Side-chain changes in a minibinder against a TlpA family disulfide reductase

The binder covered a patch of a Sphingobacterium TlpA family protein disulfide reductase where helices and loops present nonpolar side chains bordered by lysines and arginines. All structures were predicted, and every binding outcome was computed from them rather than measured.

Target sequence: LCLSAQTPRKDSGVEGLLTNRPLNIGDAMPDDFWEQEFMIYNNGVLSKSNLSAYKGKLLVLDFWSTTCSPCLIHQSEINHYKKLYGDNINVVMVNPVITRDNLQKIDKLNAALKNRALAIHSIYSIIEDDYLHRLFPFNGFPFYVWIHPNGNIQTYTMRNLLDRHYQAPFIDPVILNAD

Starting binder, 70 residues: MPDLREILEALAEAGATAEDLMYAAAEWAQENGYYDDDADVYSYDGVEVALDFFIEALEMVDEVLKEVRQ

The binder's second helix lay against target I73 and its neighbors, the following loop reached target R100 and F141, and the third helix ran from target T67 past L109 to R116. Each variant was built on the reference, the best design so far, and compared with it.

The first variant was E19->D + D38->E. Binder E19 had touched target I73, S76 and L118, hydrogen bonding to S76, while D38 grazed target R100. Swapping these in was predicted to leave a much weaker binder. The shorter D19 hardly reached its partners, E38 found none, and the binder shifted, suggesting that preserving charge was not enough.

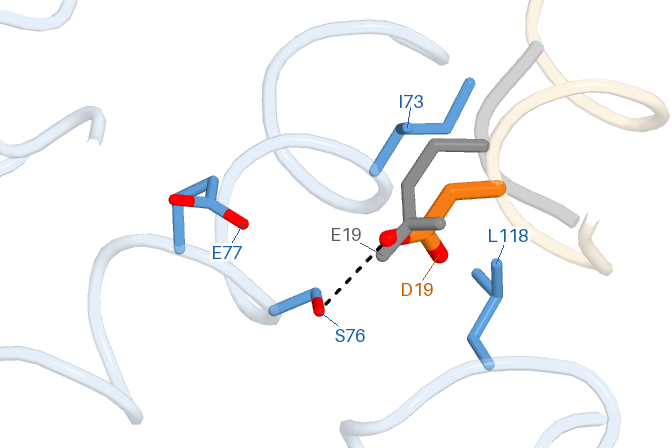
E19->D near target I73, S76, E77 and L118, with the old side chain gray, the new one orange and target residues blue. In every panel, a dashed line is a polar contact in that particular model; only those that persist from model to model count as bonds in the text.

In A18->H + F54->W, the alanine had rested on target A117 and the phenylalanine on target S69, L72 and L109. What the pair did was sharply reduce predicted binding. No reliable placement emerged; either larger side chain may have crowded a close fit.

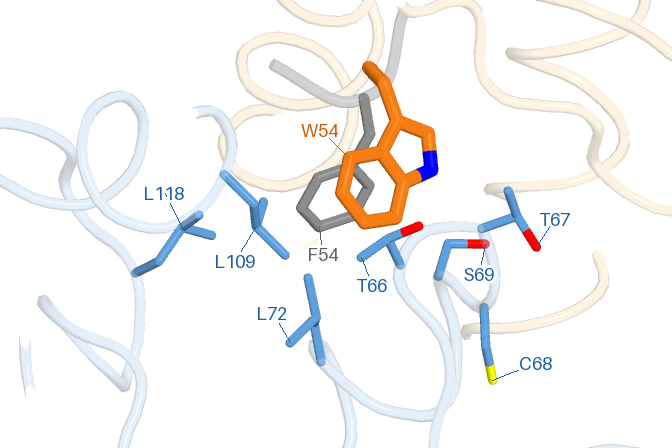
F54->W near target S69, L72 and L109.

A18->Y + D36->Y replaced residues touching target A117 and T67, respectively. Once both were introduced, the modelled interaction weakened greatly. The binder's position became uncertain, perhaps because the rings lacked room.

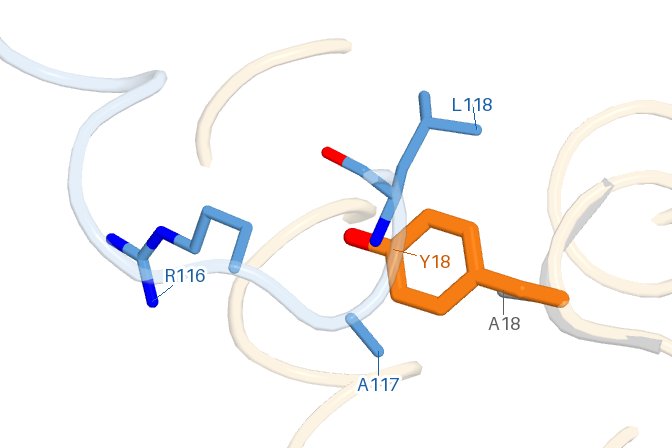
A18->Y near target R116, A117 and L118, overlaid on the reference pose.

D52->G + L58->K altered a salt bridge to target K108 and a contact with target A112, R116 and L118. Predicted recognition was far poorer than in the reference, with no dependable docking. Glycine cannot form that bridge and destabilizes helices, while lysine probably brought unwelcome charge beside R116.

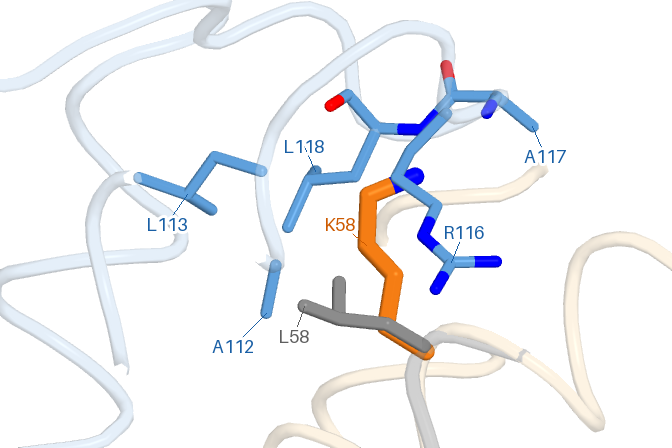
L58->K near target A112, R116 and L118, overlaid on the reference pose.

E19->Y + Y42->I changed the partner of target S76 and a residue whose backbone hydrogen bonded to target F141. This was likely a major setback for binding. The complex was too uncertain to show which change mattered.

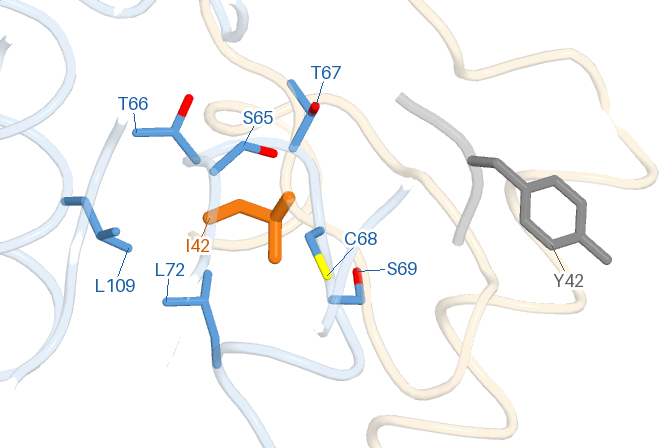
Y42->I with target S65, T66, T67 and C68, overlaid on the reference pose.

Next came D36->S + A39->V + V47->T + L58->V. D36 had touched target T67, A39 and V47 had brushed target T67 and P70, respectively, and L58 had lain against target A112, R116 and L118. Introducing them left predicted affinity about unchanged, and the reference stayed. In a shifted pose, V58 retained only R116, but new contacts, including a hydrogen bond from binder Y35 to target S69, may have offset the losses.

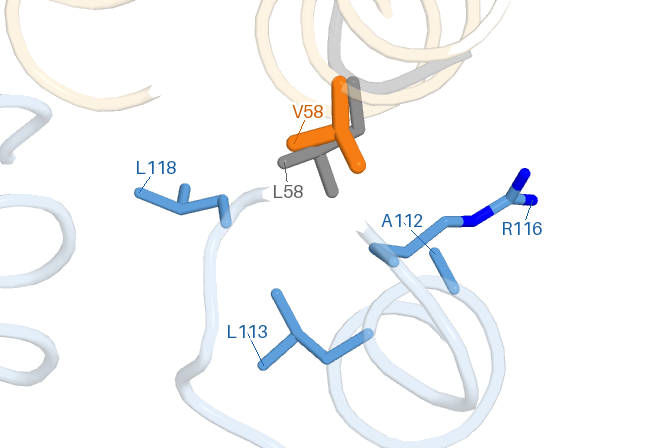
L58->V near target A112, L113, R116 and L118.

A39->M + V49->K + L51->V + D62->E spanned the loop and third helix. A39 had grazed target T67, V49 had bonded to its backbone, L51 had touched target T66, K105 and L109, and D62 had paired with target R116. The swaps gave a much weaker predicted binder. M39 and K49 made no lasting contact, V51 lost K105, and E62 kept the salt bridge but lost a hydrogen bond to target A117. Several small losses probably added up.

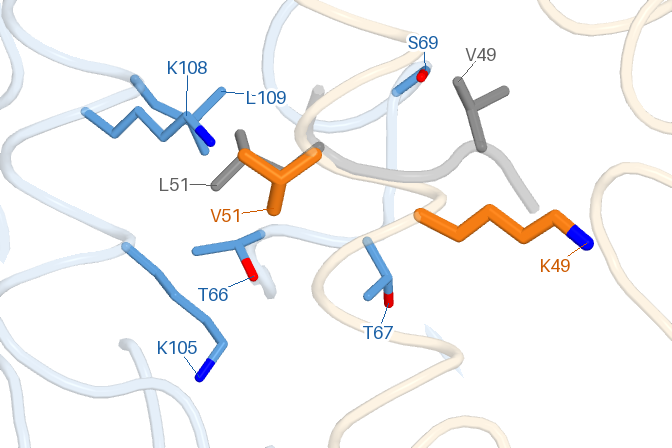
L51->V and V49->K near target T66, T67, S69, K105 and L109.

In M22->Y + L51->K, the methionine had leaned on target I73 and the leucine on target T66, K105 and L109. Together they cut computed binding severely. No trustworthy arrangement was found; lysine plausibly suited neither the nonpolar L109 nor the positive K105.

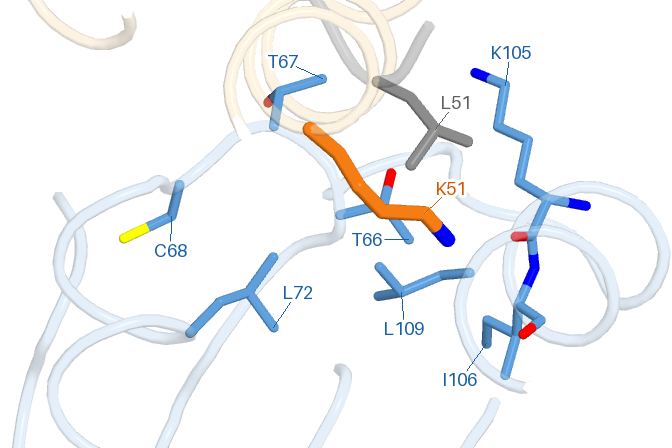
L51->K near target T66, K105 and L109, overlaid on the reference pose.

D52->K + L58->F revisited the salt bridge to target K108 and the contact with target A112, R116 and L118. With these in place, the predicted interaction weakened markedly and its geometry was unresolved. K52 would face a like charge, and phenylalanine may have been too bulky.

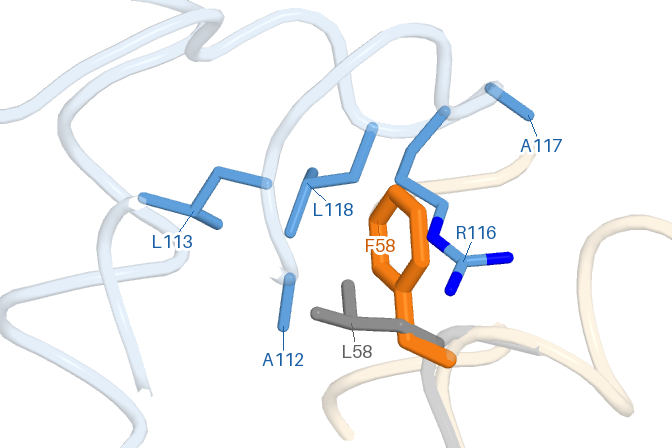
L58->F near target A112, R116 and L118, overlaid on the reference pose.

A39->H + E59->D changed residues that had only skimmed target T67 and R116, respectively. Predicted recognition improved, and this variant became the reference. The pose shifted and D59 formed a salt bridge with R116, although binder D40 lost its bridge to target R100. H39 had no consistent partner, making the new charge pair a plausible but unisolated cause.

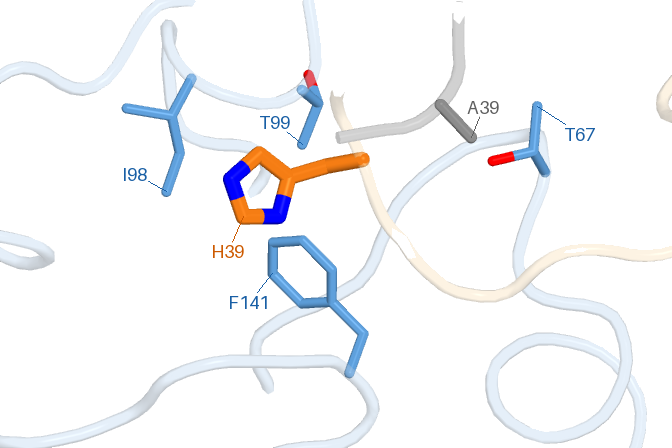
A39->H near target T67, I98, T99 and F141.

In A26->V + D40->L, A26 had lightly touched target S69 and I73, while D40 now had no regular partner. The pair was likely a large setback for binding. The binder moved, L40 met target K108, and V26 lost touch with the target. Lost contacts from binder E19 to target S76 and binder M22 to target L118 suggested a displaced second helix.

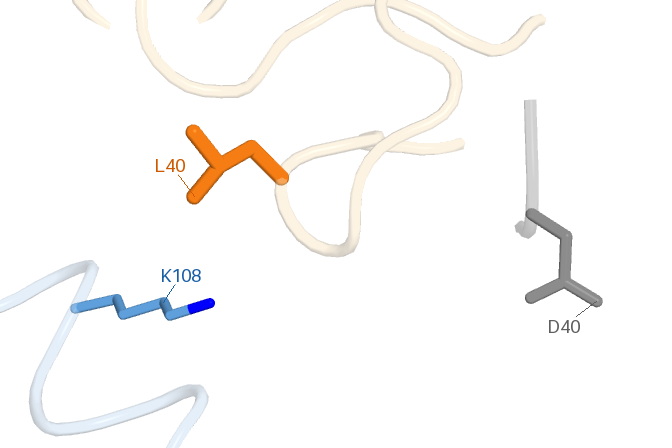
D40->L near target K108, with the old binder overlaid on the new pose.

Y35->E + Y44->E replaced one tyrosine that brushed target T67 and C68 and another that no longer made steady contact. Introducing them increased predicted affinity, and both were carried forward. E35 hydrogen bonded to the side chain and backbone of target S69, while E44 just reached target R100. A carboxylate accepts such bonds well and may have anchored the loop.

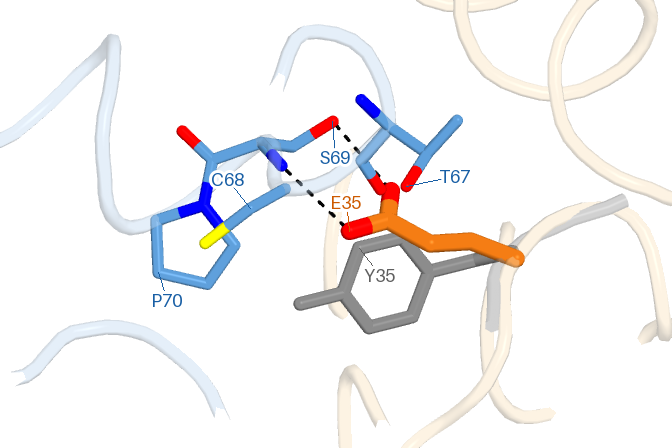
Y35->E near target T67, C68, S69 and P70.

In E19->Q + Y23->D, E19 had touched target S76 and L118 near the like-charged E77, and Y23 had covered target I73 and H74, hydrogen bonding to the latter. The swaps left a far weaker predicted binder that could not be placed reliably. Losing the ring may have outweighed any relief of repulsion.

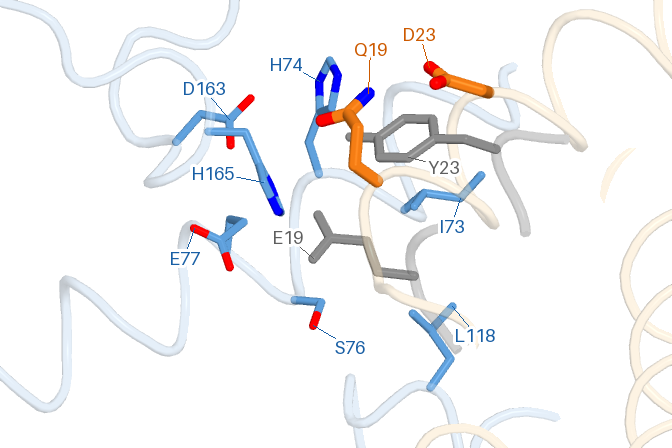
E19->Q and Y23->D near target I73, H74, S76 and E77, overlaid on the reference pose.

G46->Y + D62->Q changed a glycine grazing target T67 and an aspartate bonded to target R116 and A117. Their effect was a steep fall in computed binding, with no credible pose. Glutamine cannot form a salt bridge, and tyrosine may not have fitted.

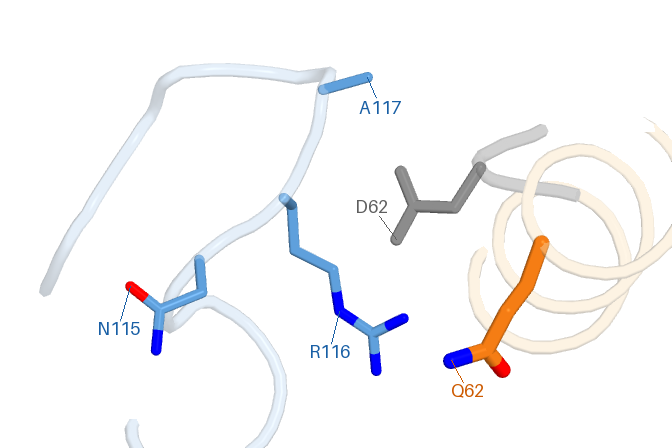
D62->Q near target N115, R116 and A117, overlaid on the reference pose.

A18->L + D59->N altered the contact with target A117 and the newer salt bridge to target R116. Once they were introduced, the modelled interaction weakened greatly, and docking was uncertain. Added bulk at 18, lost charge at 59, or both could have been responsible.

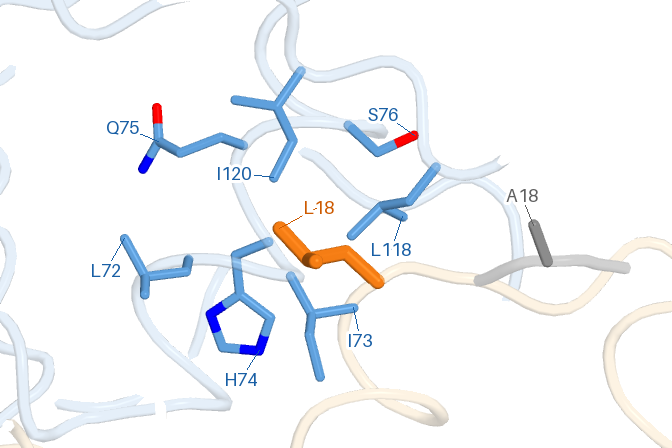
A18->L with target I73, S76 and L118, overlaid on the reference pose.

In D38->Y + D59->M, D38 had skimmed target G140 and F141, and D59 had paired with target R116. Predicted recognition was poorer than in the reference. Y38 hydrogen bonded to target R100 and M59 still touched R116, but the salt bridge was gone, and in the shifted pose binder E35 lost its bonds to target S69. These losses apparently exceeded the gains.

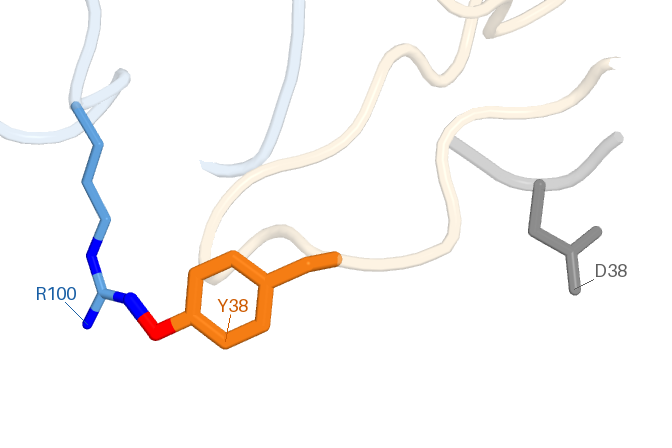
D38->Y near target R100, with the old binder overlaid on the new pose.

Then came E6->A + D40->L + V47->A + L51->I. E6 had no steady contact, D40 brushed target N139 and G140, V47 touched target T67 and K105, and L51 met target T66, K105 and L109. The set was likely an improvement in binding and became the reference. A6 remained uninvolved and A47 receded, but L40 settled against target T99 and F141, I51 added target K108, and the backbones of binder D38 and H39 gained hydrogen bonds. The loop seemed better seated, although D40->L had earlier accompanied a large loss, so its value may depend on context.

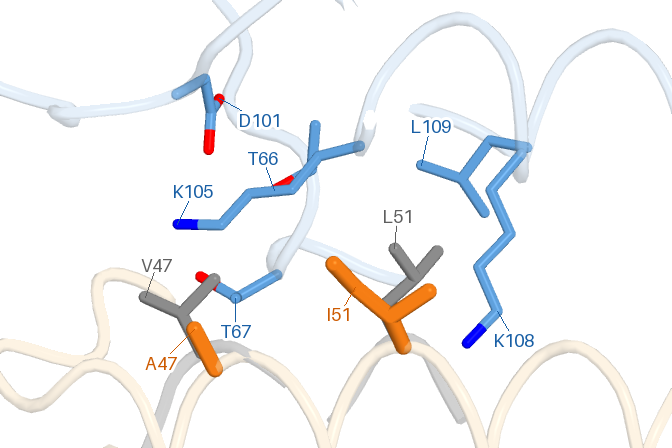
L51->I and V47->A near target T66, T67, K105, K108 and L109.

This last variant was the best overall, with a confidently modelled interface and far better predicted binding than the start. It carried E6->A + Y35->E + A39->H + D40->L + Y44->E + V47->A + L51->I + E59->D.

Final binder: MPDLRAILEALAEAGATAEDLMYAAAEWAQENGYEDDDHLVYSEDGAEVAIDFFIEALDMVDEVLKEVRQ

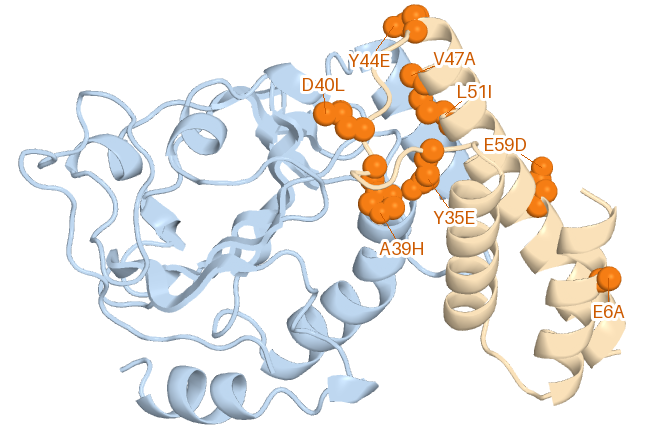
The final complex, with the target pale blue, the binder pale orange and the changed side chains as orange spheres.

Although no change was tested alone, the predictions favored a nonpolar center edged with acids. Binder I51, F54, I55 and L58 covered the surface around target L72, L109, A112 and L118, while binder M22 and Y23 covered target I73. Acids at binder position 44, at 48 and 52, and at 59 and 62 paired with target K105, K108 and R116, respectively. In the binder's loop, the favored arrangement had a hydrogen bond acceptor at 35 for target S69, with H39 and L40 against target F141. The predictions argued against enlarging binder A18 or F54, replacing E19, putting lysine at 51 or 58, and removing the negative charge at 52, 59 or 62.